# Recognizing a thioredoxin-like domain with a minibinder

A tyrosine, lodged with a proline between two cysteines, is the most distinctive residue of this site. It belongs to the target, an archaeal thioredoxin-like fold domain-containing protein, and lies on a surface made largely of loops.

The target sequence is: MSTFLSDIIDLSRGEPKISSDLKEQVRSISFPVHIQVFITPQCPYCPPAVKLAHDFAMLNPNVTGDMVEVTEFPALSEKYNVMGVPKTVINETLELEGAYPVDVVLKKILELKP

The 63-residue binder starts as: MKFLKKEETEDGTIIYYFEADDKESAYEFIQKYKNDPDFEARIYMNNPYEDDKIEVELEKRPR

In silico complex, binder last:
């Protein structure tokens, strides 16, 4: 019935707020990417890192994003030596400490291409 | 390390906030409290390319 309105609303509410050029680069990722974002609830810089992982996963089915609350998952946090947040771990190898900009994270992900 | 402010919560917890000069300073700071059960420390790292802020939160639990 209101499928057209529902589609418009969902797109405007769920659409990542990234430039069109960057969106196309994210959509072009051709290999599996797993993003783990380590956070705490009080962390003021964590929301942008979480949004980045969510946006990439929304744009590309090859991308999955997990948020890891460090105090709830101490073993996983120790595995990656998480001392400060946010910390983004990509494909268990790329580690980024801090809330990096979208274009920087994307560039680093593309450098992981097999 | 630059002291920024402190806050006290309703349960008597005191939270001290600092700005660190770099990651190494922040890491050295929190190591001092690693084994102290009265304290918990956290490092918050912003964007190293645009606003390279590193904040340290030191939480002192009530006795």
């Amino acid at each position: 019935m209101s499928t057209f309105l529902s589609d418009i609303i969902d797109l405007s509410r769920g659409e990542p707020k990234i430039s069109s050029d960057l969106k196309e680069q994210v959509r072009s990722i051709s290999f599996p990417v797993h993003i783990q974002v380590f956070i705490t609830p009080q962390c003021p810089y964590c929301p942008p890192a979480v949004k980045l992982a969510h946006d990439f996963a929304m744009l590309n089915p090859n991308v999955t994003g997990d948020m890891v609350e460090v105090t709830e998952f101490p073993a996983l946090s120790e595995k990656y030596n998480v001392m400060g947040v946010p910390k983004t771990v990509i494909n268990e190898t790329l580690e980024l400490e801090g809330a990096y900009p979208v274009d920087v994270v994307l560039k680093k992900i593309l450098e992981l291409k097999p | 390390m630059k002291f920024l402010k402190k806050e006290e919560t309703e349960d008597g917890t005191i939270i001290y906030y600092f700005e660190a000069d770099d990651k190494e300073s922040a890491y050295e700071f929190i190591q001092k409290y690693k084994n102290d059960p009265d304290f918990e420390a956290r490092i918050y790292m912003n964007n190293p390319y645009e606003d390279d802020k590193i904040e340290v939160e030191l939480e002192k639990r009530p006795r």

Every structure and outcome here is computed, and none is measured. Each design adds one mutation to the parent, the best binder so far, and is compared with it. The starting binder has no reliably predicted position on the target.

## 1. Arginine in place of Lys34

If arginine is put in place of Lys34, the binder is predicted to bind about equally well. The mutation keeps a long, positive side chain in the binder's helix. Neither version docks convincingly, and the parent stays.

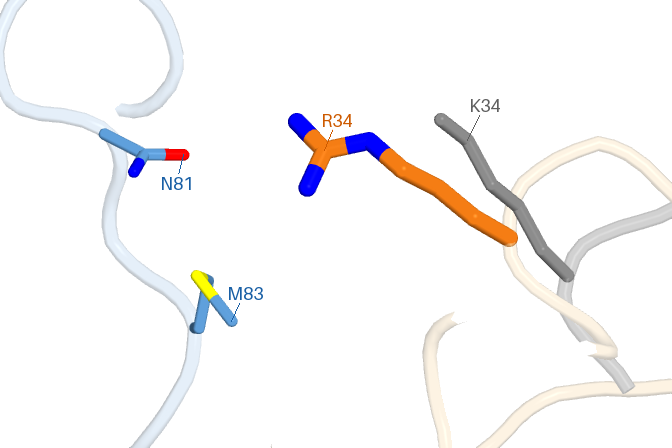
Arginine in place of Lys34 near target Asn81 and Met83, with the old side chain gray, the new one orange and target residues blue. Each close-up shows one of several predicted models, with close polar atoms joined by dashes; the text goes by what most predictions agree on, which may be fewer bonds.

## 2. Histidine in place of Tyr44

Carrying histidine in place of Tyr44, the modeled complex appears about as stable as the parent's. One aromatic ring replaces another on the binder's third strand, but the docking remains too uncertain to assign contacts. Tyrosine is retained.

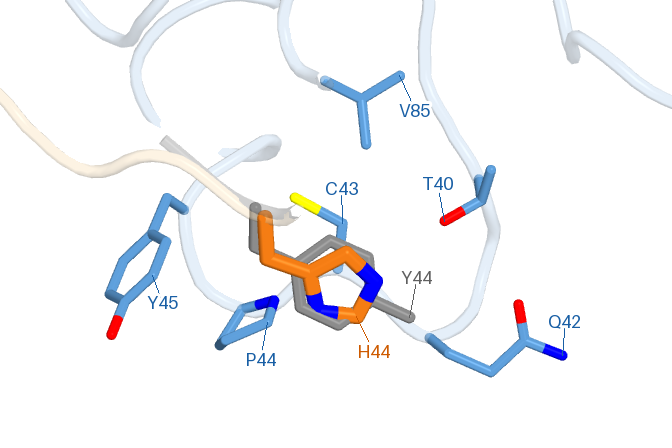
Histidine in place of Tyr44, with target Gln42, Cys43, Pro44, Tyr45 and Val85.

## 3. Glycine in place of Met45

Predicted affinity falls with glycine in place of Met45, and the mutation is dropped. Glycine removes a hydrophobic side chain from the loop after the third strand and frees its backbone. Either effect could be costly, but there is no dependable binding geometry to tell them apart.

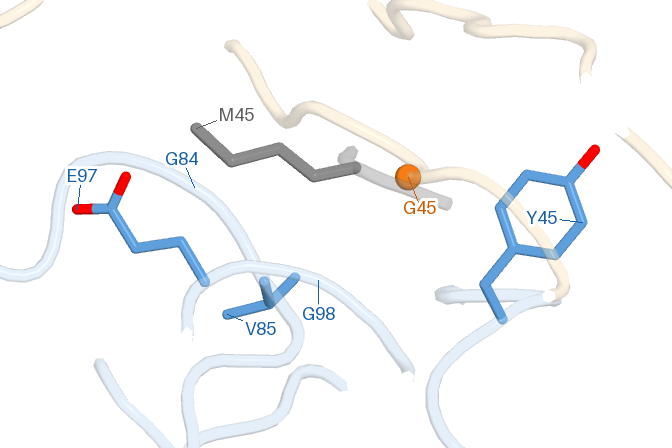
Glycine in place of Met45, with target Gly84, Val85, Glu97 and Gly98.

## 4. Glutamine in place of Glu57

What is modeled here is glutamine in place of Glu57, and it appears to leave binding essentially unaffected. Removing this negative charge from the fourth strand leaves the binder's placement as doubtful as before. The parent stands.

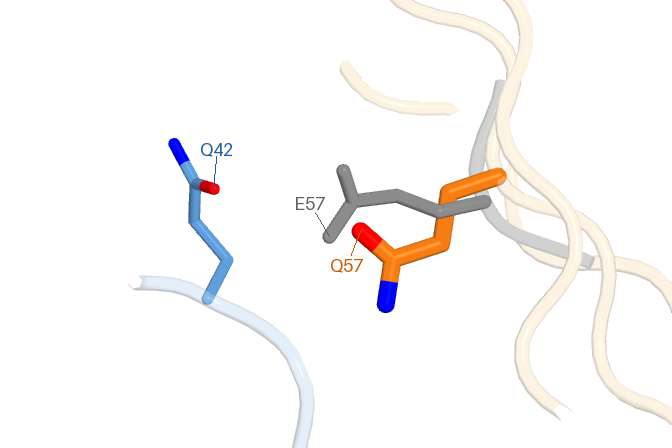
Glutamine in place of Glu57, beside target Gln42.

## 5. Serine in place of Asn47

With serine in place of Asn47, the predicted interaction keeps roughly the parent's strength. Both are small polar residues comfortable in a loop, and neither yields a trustworthy complex. Asparagine stays.

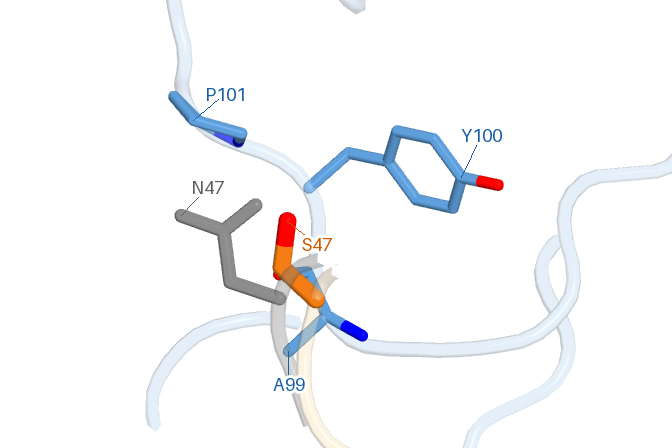
Serine in place of Asn47, with target Ala99, Tyr100 and Pro101.

## 6. Glutamate in place of Lys23

Introducing glutamate in place of Lys23 is expected to lower binding, so lysine is kept. The mutation reverses a charge in the binder's helix. An electrostatic penalty is conceivable, but neither model is reliable enough to identify a partner.

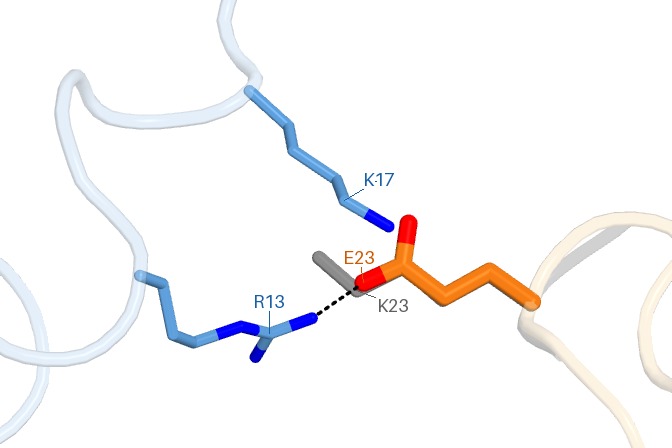
Glutamate in place of Lys23, with target Arg13 and Lys17 and the old binder overlaid on the new pose.

## 7. Tryptophan in place of Arg42

If tryptophan takes the place of Arg42, the binder is predicted to bind better. A well-defined complex now emerges, in which this third-strand residue rests against the target's Thr40, Val70 and Thr71. Their methyl groups offer a nonpolar patch, which probably suits an indole better than a charged group that is costly to strip of water. This design becomes the parent.

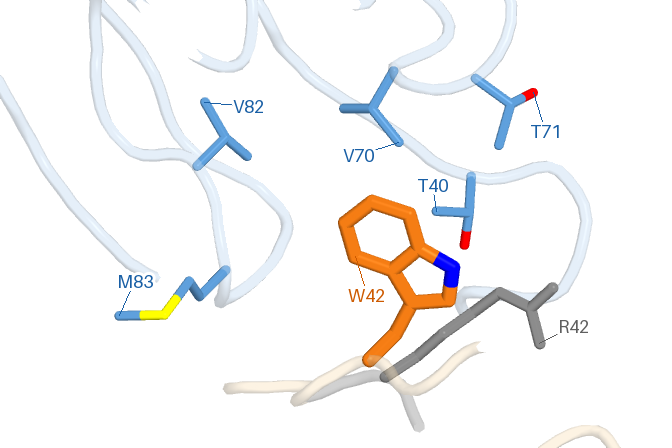
Tryptophan in place of Arg42, with target Thr40, Val70, Thr71, Val82 and Met83.

## 8. Lysine in place of Glu57

Carrying lysine in place of Glu57, the modeled complex appears about as stable as the parent's. The glutamate lies against target Gln42, whereas lysine only grazes it, and the binder's Tyr44 also loses touch with that glutamine. Since acid, amide and amine all fare alike in their respective parents, charge seems to matter little here. The parent is unchanged.

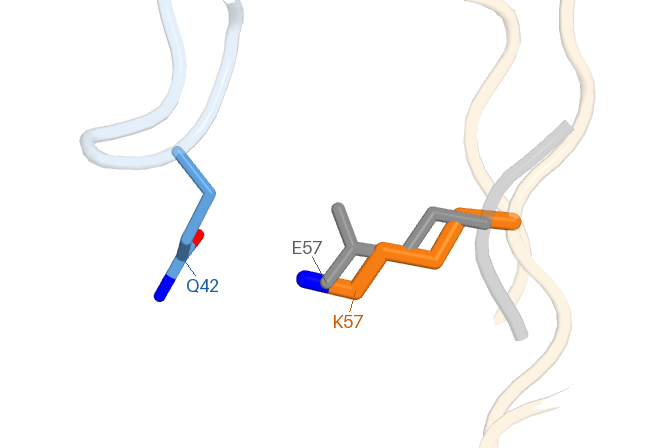
Lysine in place of Glu57, beside target Gln42.

## 9. Aspartate in place of Tyr44

Predicted affinity drops sharply with aspartate in place of Tyr44. In the parent, the ring covers the target's Gln42, Cys43, Pro44 and Tyr45 and reaches Val85. With aspartate, the binder no longer has a credible placement. A short carboxylate probably cannot cover this largely nonpolar surface or find a compensating charge there. Tyrosine stays.

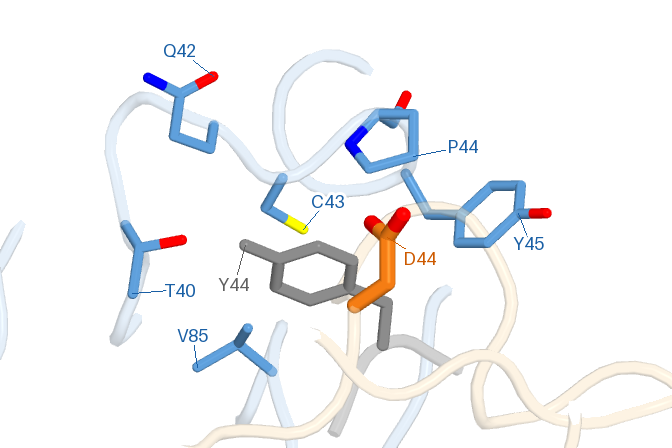
Aspartate in place of Tyr44, overlaid on the parent's pose, with target Gln42, Cys43, Pro44, Tyr45 and Val85.

## 10. Lysine in place of Tyr44

Lysine in place of Tyr44 is modeled next, and it appears to impair binding. The well-defined docking is again lost, although the penalty is smaller than with aspartate. Both charges fare worse than tyrosine, which suggests that the target's cysteine loop prefers a flat, uncharged partner. The mutation is discarded.

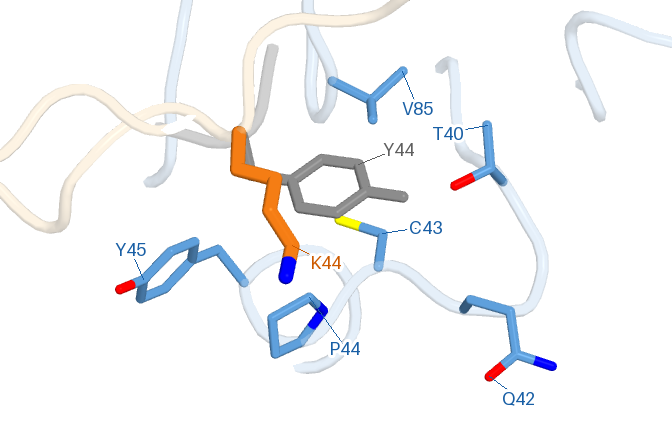
Lysine in place of Tyr44, with target Gln42, Cys43, Pro44, Tyr45 and Val85.

## 11. Glutamate in place of Tyr49

With glutamate in place of Tyr49, the predicted interaction holds about the parent's strength. The loop tyrosine lies on the target's Tyr100, Pro101 and Val104, while glutamate merely brushes Tyr100 and Val104. The binder's Met45 also leaves target Gly84. These contacts apparently contribute little, and the parent stands.

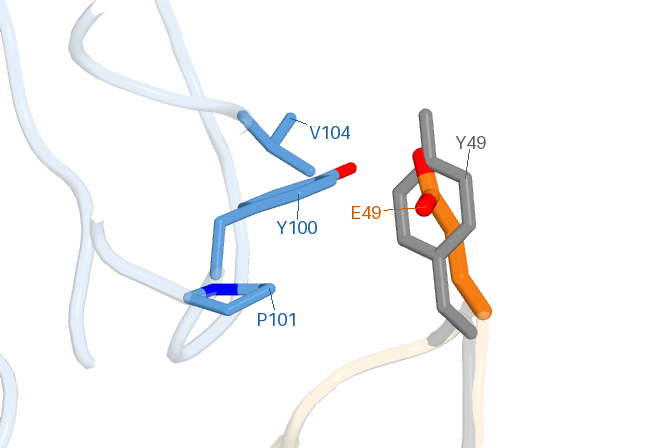
Glutamate in place of Tyr49, with target Tyr100, Pro101 and Val104.

## 12. Leucine in place of Trp42

Introducing leucine in place of Trp42 is expected to leave binding intact. Leucine keeps the contact with target Thr40 and trades Val70 and Thr71 for Met83 and Val85. Set beside the arginine result, this suggests that the position needs hydrophobic bulk, whether aromatic or aliphatic. Tryptophan is carried forward.

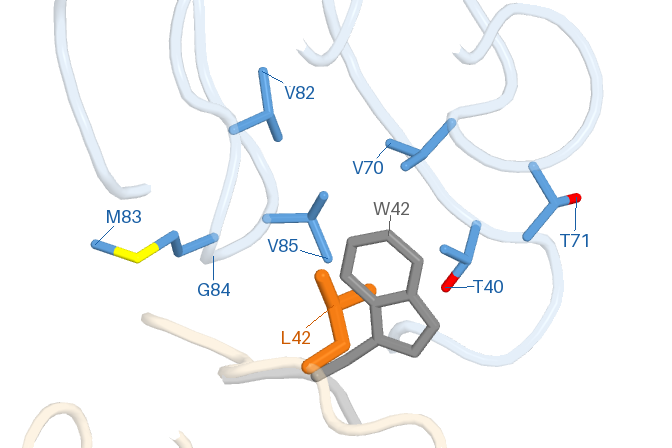
Leucine in place of Trp42, with target Thr40, Val70, Thr71, Met83 and Val85.

## 13. Leucine in place of Pro48

If leucine replaces Pro48, the binder is predicted to bind about equally well. Proline touches only target Tyr100. Leucine also reaches Ala99, Pro101 and the target's own Pro48, and forms a backbone hydrogen bond with Ala99.

The surrounding loop rearranges. Binder Met45 and Asn47 gain backbone bonds to target Ala99 as binder Asn46 loses its own, and Asn47 also bonds to target Tyr100. Meanwhile binder Tyr44 leaves target Gln42, and Met45 leaves target Gly84. Gains and losses may cancel, and proline stays.

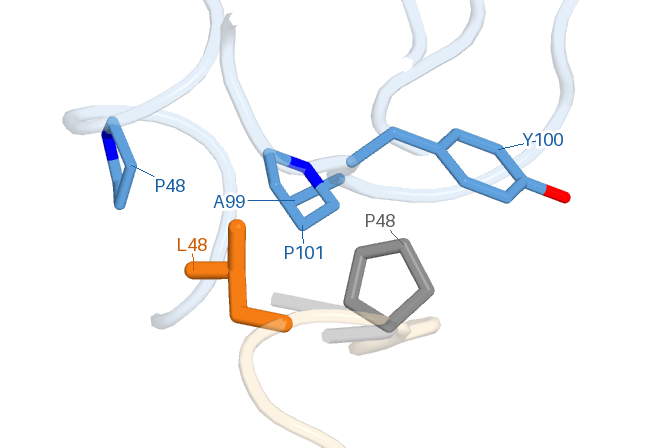
Leucine in place of Pro48, with target Pro48, Ala99, Tyr100 and Pro101 and the old binder overlaid on the new pose.

## 14. Methionine in place of Ile30

Carrying methionine in place of Ile30, the modeled complex appears as stable as the parent's. Both side chains extend from the binder's helix to target Met83, whose flexible side chain can probably adapt to either nonpolar shape. Isoleucine is retained.

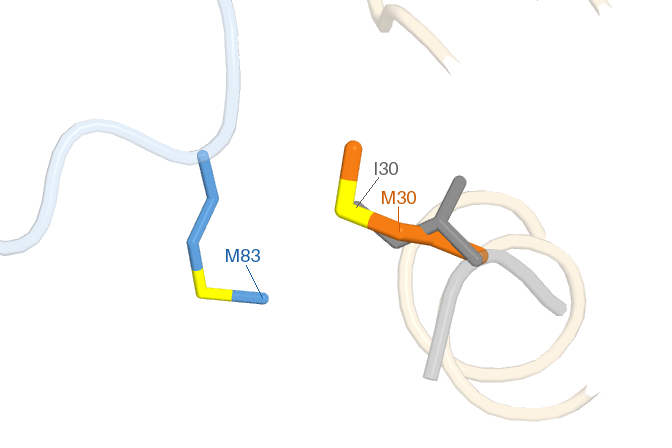
Methionine in place of Ile30, beside target Met83.

## 15. Asparagine in place of Ile43

Predicted affinity is reduced with asparagine in place of Ile43. The parent's isoleucine, on the third strand, forms backbone hydrogen bonds with the target's Met83 and Val85, whereas the variant cannot be docked with confidence. Asparagine has the same backbone groups, so the likely cause is indirect: a branched, hydrophobic residue is better at holding a strand extended for pairing. The parent stays.

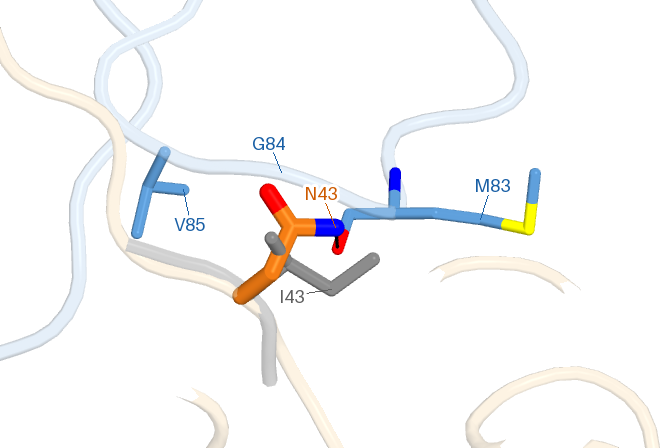
Asparagine in place of Ile43, with target Met83, Gly84 and Val85.

## 16. Glycine in place of Asn47

The model with glycine in place of Asn47 appears to bind much as the parent does. Asparagine rests on target Pro101, while glycine only skims Gly98 and Ala99. Binder Met45 and Tyr49 lose their contacts with target Gly84 and Tyr100, respectively, and binder Asn46 loses its backbone bond to target Ala99. The contacts do not explain why this costs so little. Asparagine is kept.

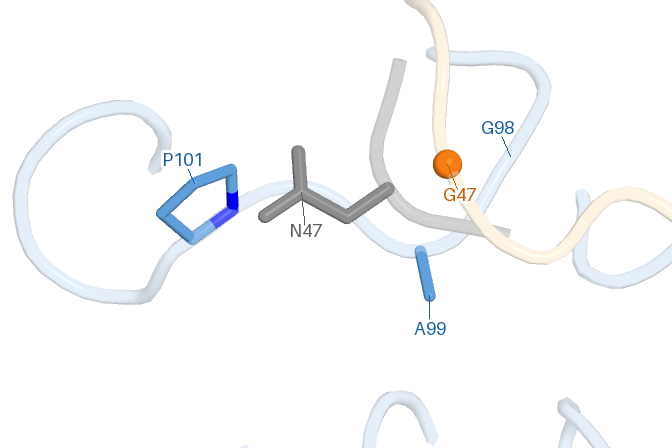
Glycine in place of Asn47, with target Gly98, Ala99 and Pro101.

## 17. Proline in place of Asn46

With proline in place of Asn46, the predicted interaction gains greatly in strength. Both loop residues lie against target Tyr45 and form a backbone hydrogen bond with target Ala99, which proline can only accept, through its carbonyl. Its ring may fix the loop in a shape ready for binding while giving the tyrosine a nonpolar face.

Elsewhere, binder Ile15 and Tyr17 now meet target Gln42, and binder Met45 reaches target Gly98. The gain comes despite two losses: the salt bridge from binder Lys23 to target Glu97, and the hydrogen bond from binder Glu55 to target Tyr45. This design becomes the parent.

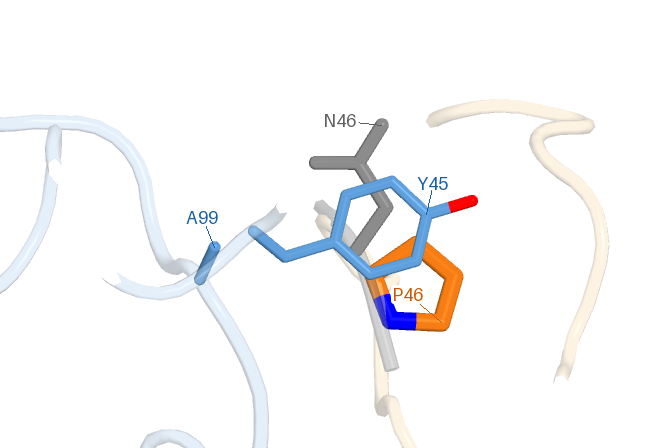
Proline in place of Asn46, with target Tyr45 and Ala99.

## 18. Histidine in place of Tyr44

Introducing histidine in place of Tyr44 is expected to raise binding. The smaller ring still covers the target's Gln42, Cys43, Pro44 and Tyr45 but gives up Val85, while binder Trp42 gains target Val82. Flat and mostly neutral, histidine may preserve the packing that the charged residues lack while letting the strand settle closer. The same mutation makes no clear difference in design 2, so its benefit appears to depend on Trp42, Pro46 or both. It is carried forward.

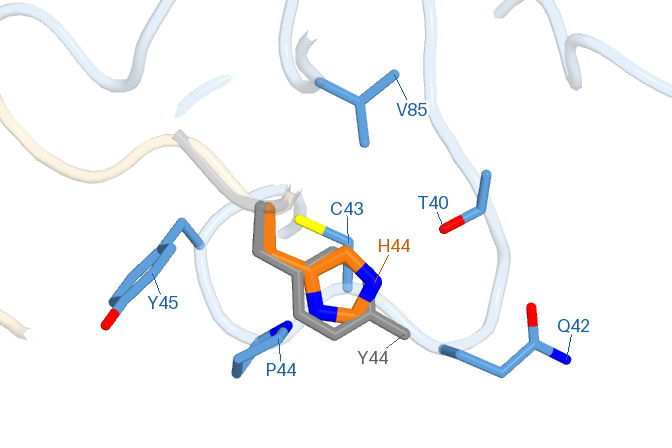
Histidine in place of Tyr44 in the Trp42 and Pro46 parent, with target Gln42, Cys43, Pro44, Tyr45 and Val85.

## What the target asks of a binder

Design 18 is the best overall. With Trp42, His44 and Pro46, it has a confidently modeled interface and is predicted to bind far better than the starting binder.

Its sequence is: MKFLKKEETEDGTIIYYFEADDKESAYEFIQKYKNDPDFEAWIHMPNPYEDDKIEVELEKRPR

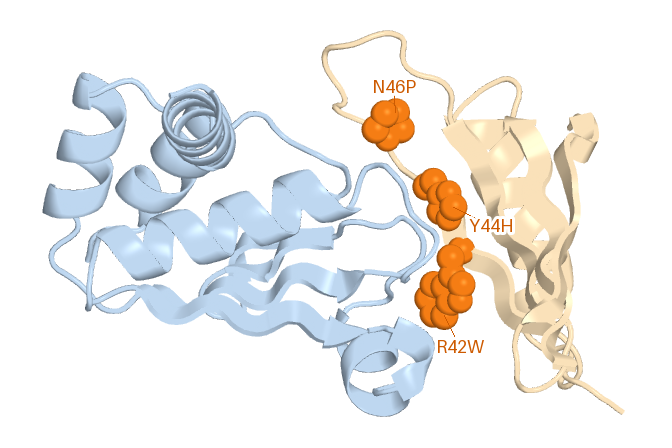
The final complex, with the target pale blue, the binder pale orange and the side chains that differ from the start as orange spheres.

The predictions favor an interface carried by binder positions 42 to 46, where a strand and the start of a loop pair with the target's backbone. Position 42 calls for hydrophobic bulk, tryptophan or leucine, near target Thr40. Position 43 suits isoleucine, which bonds through its backbone to target Met83 and Val85. Position 44 wants an aromatic ring over the cysteine loop, with histidine preferred in the final setting. Methionine at 45 lies along target Gly84, Glu97 and Gly98, with backbone bonds to Val85 and Ala99. Proline at 46, against target Tyr45, brings the largest predicted gain.

Around this core, binder Tyr27 and Ile30 enclose target Met83, and Tyr27 hydrogen-bonds to target Glu97. Positions 30, 47, 48, 49 and 57 tolerate the substitutions tried, even when contacts change considerably.

The predictions argue against arginine at 42, asparagine at 43, and aspartate or lysine at 44. Glycine at 45 and glutamate at 23 are also disfavored, on the weaker evidence of uncertainly docked models.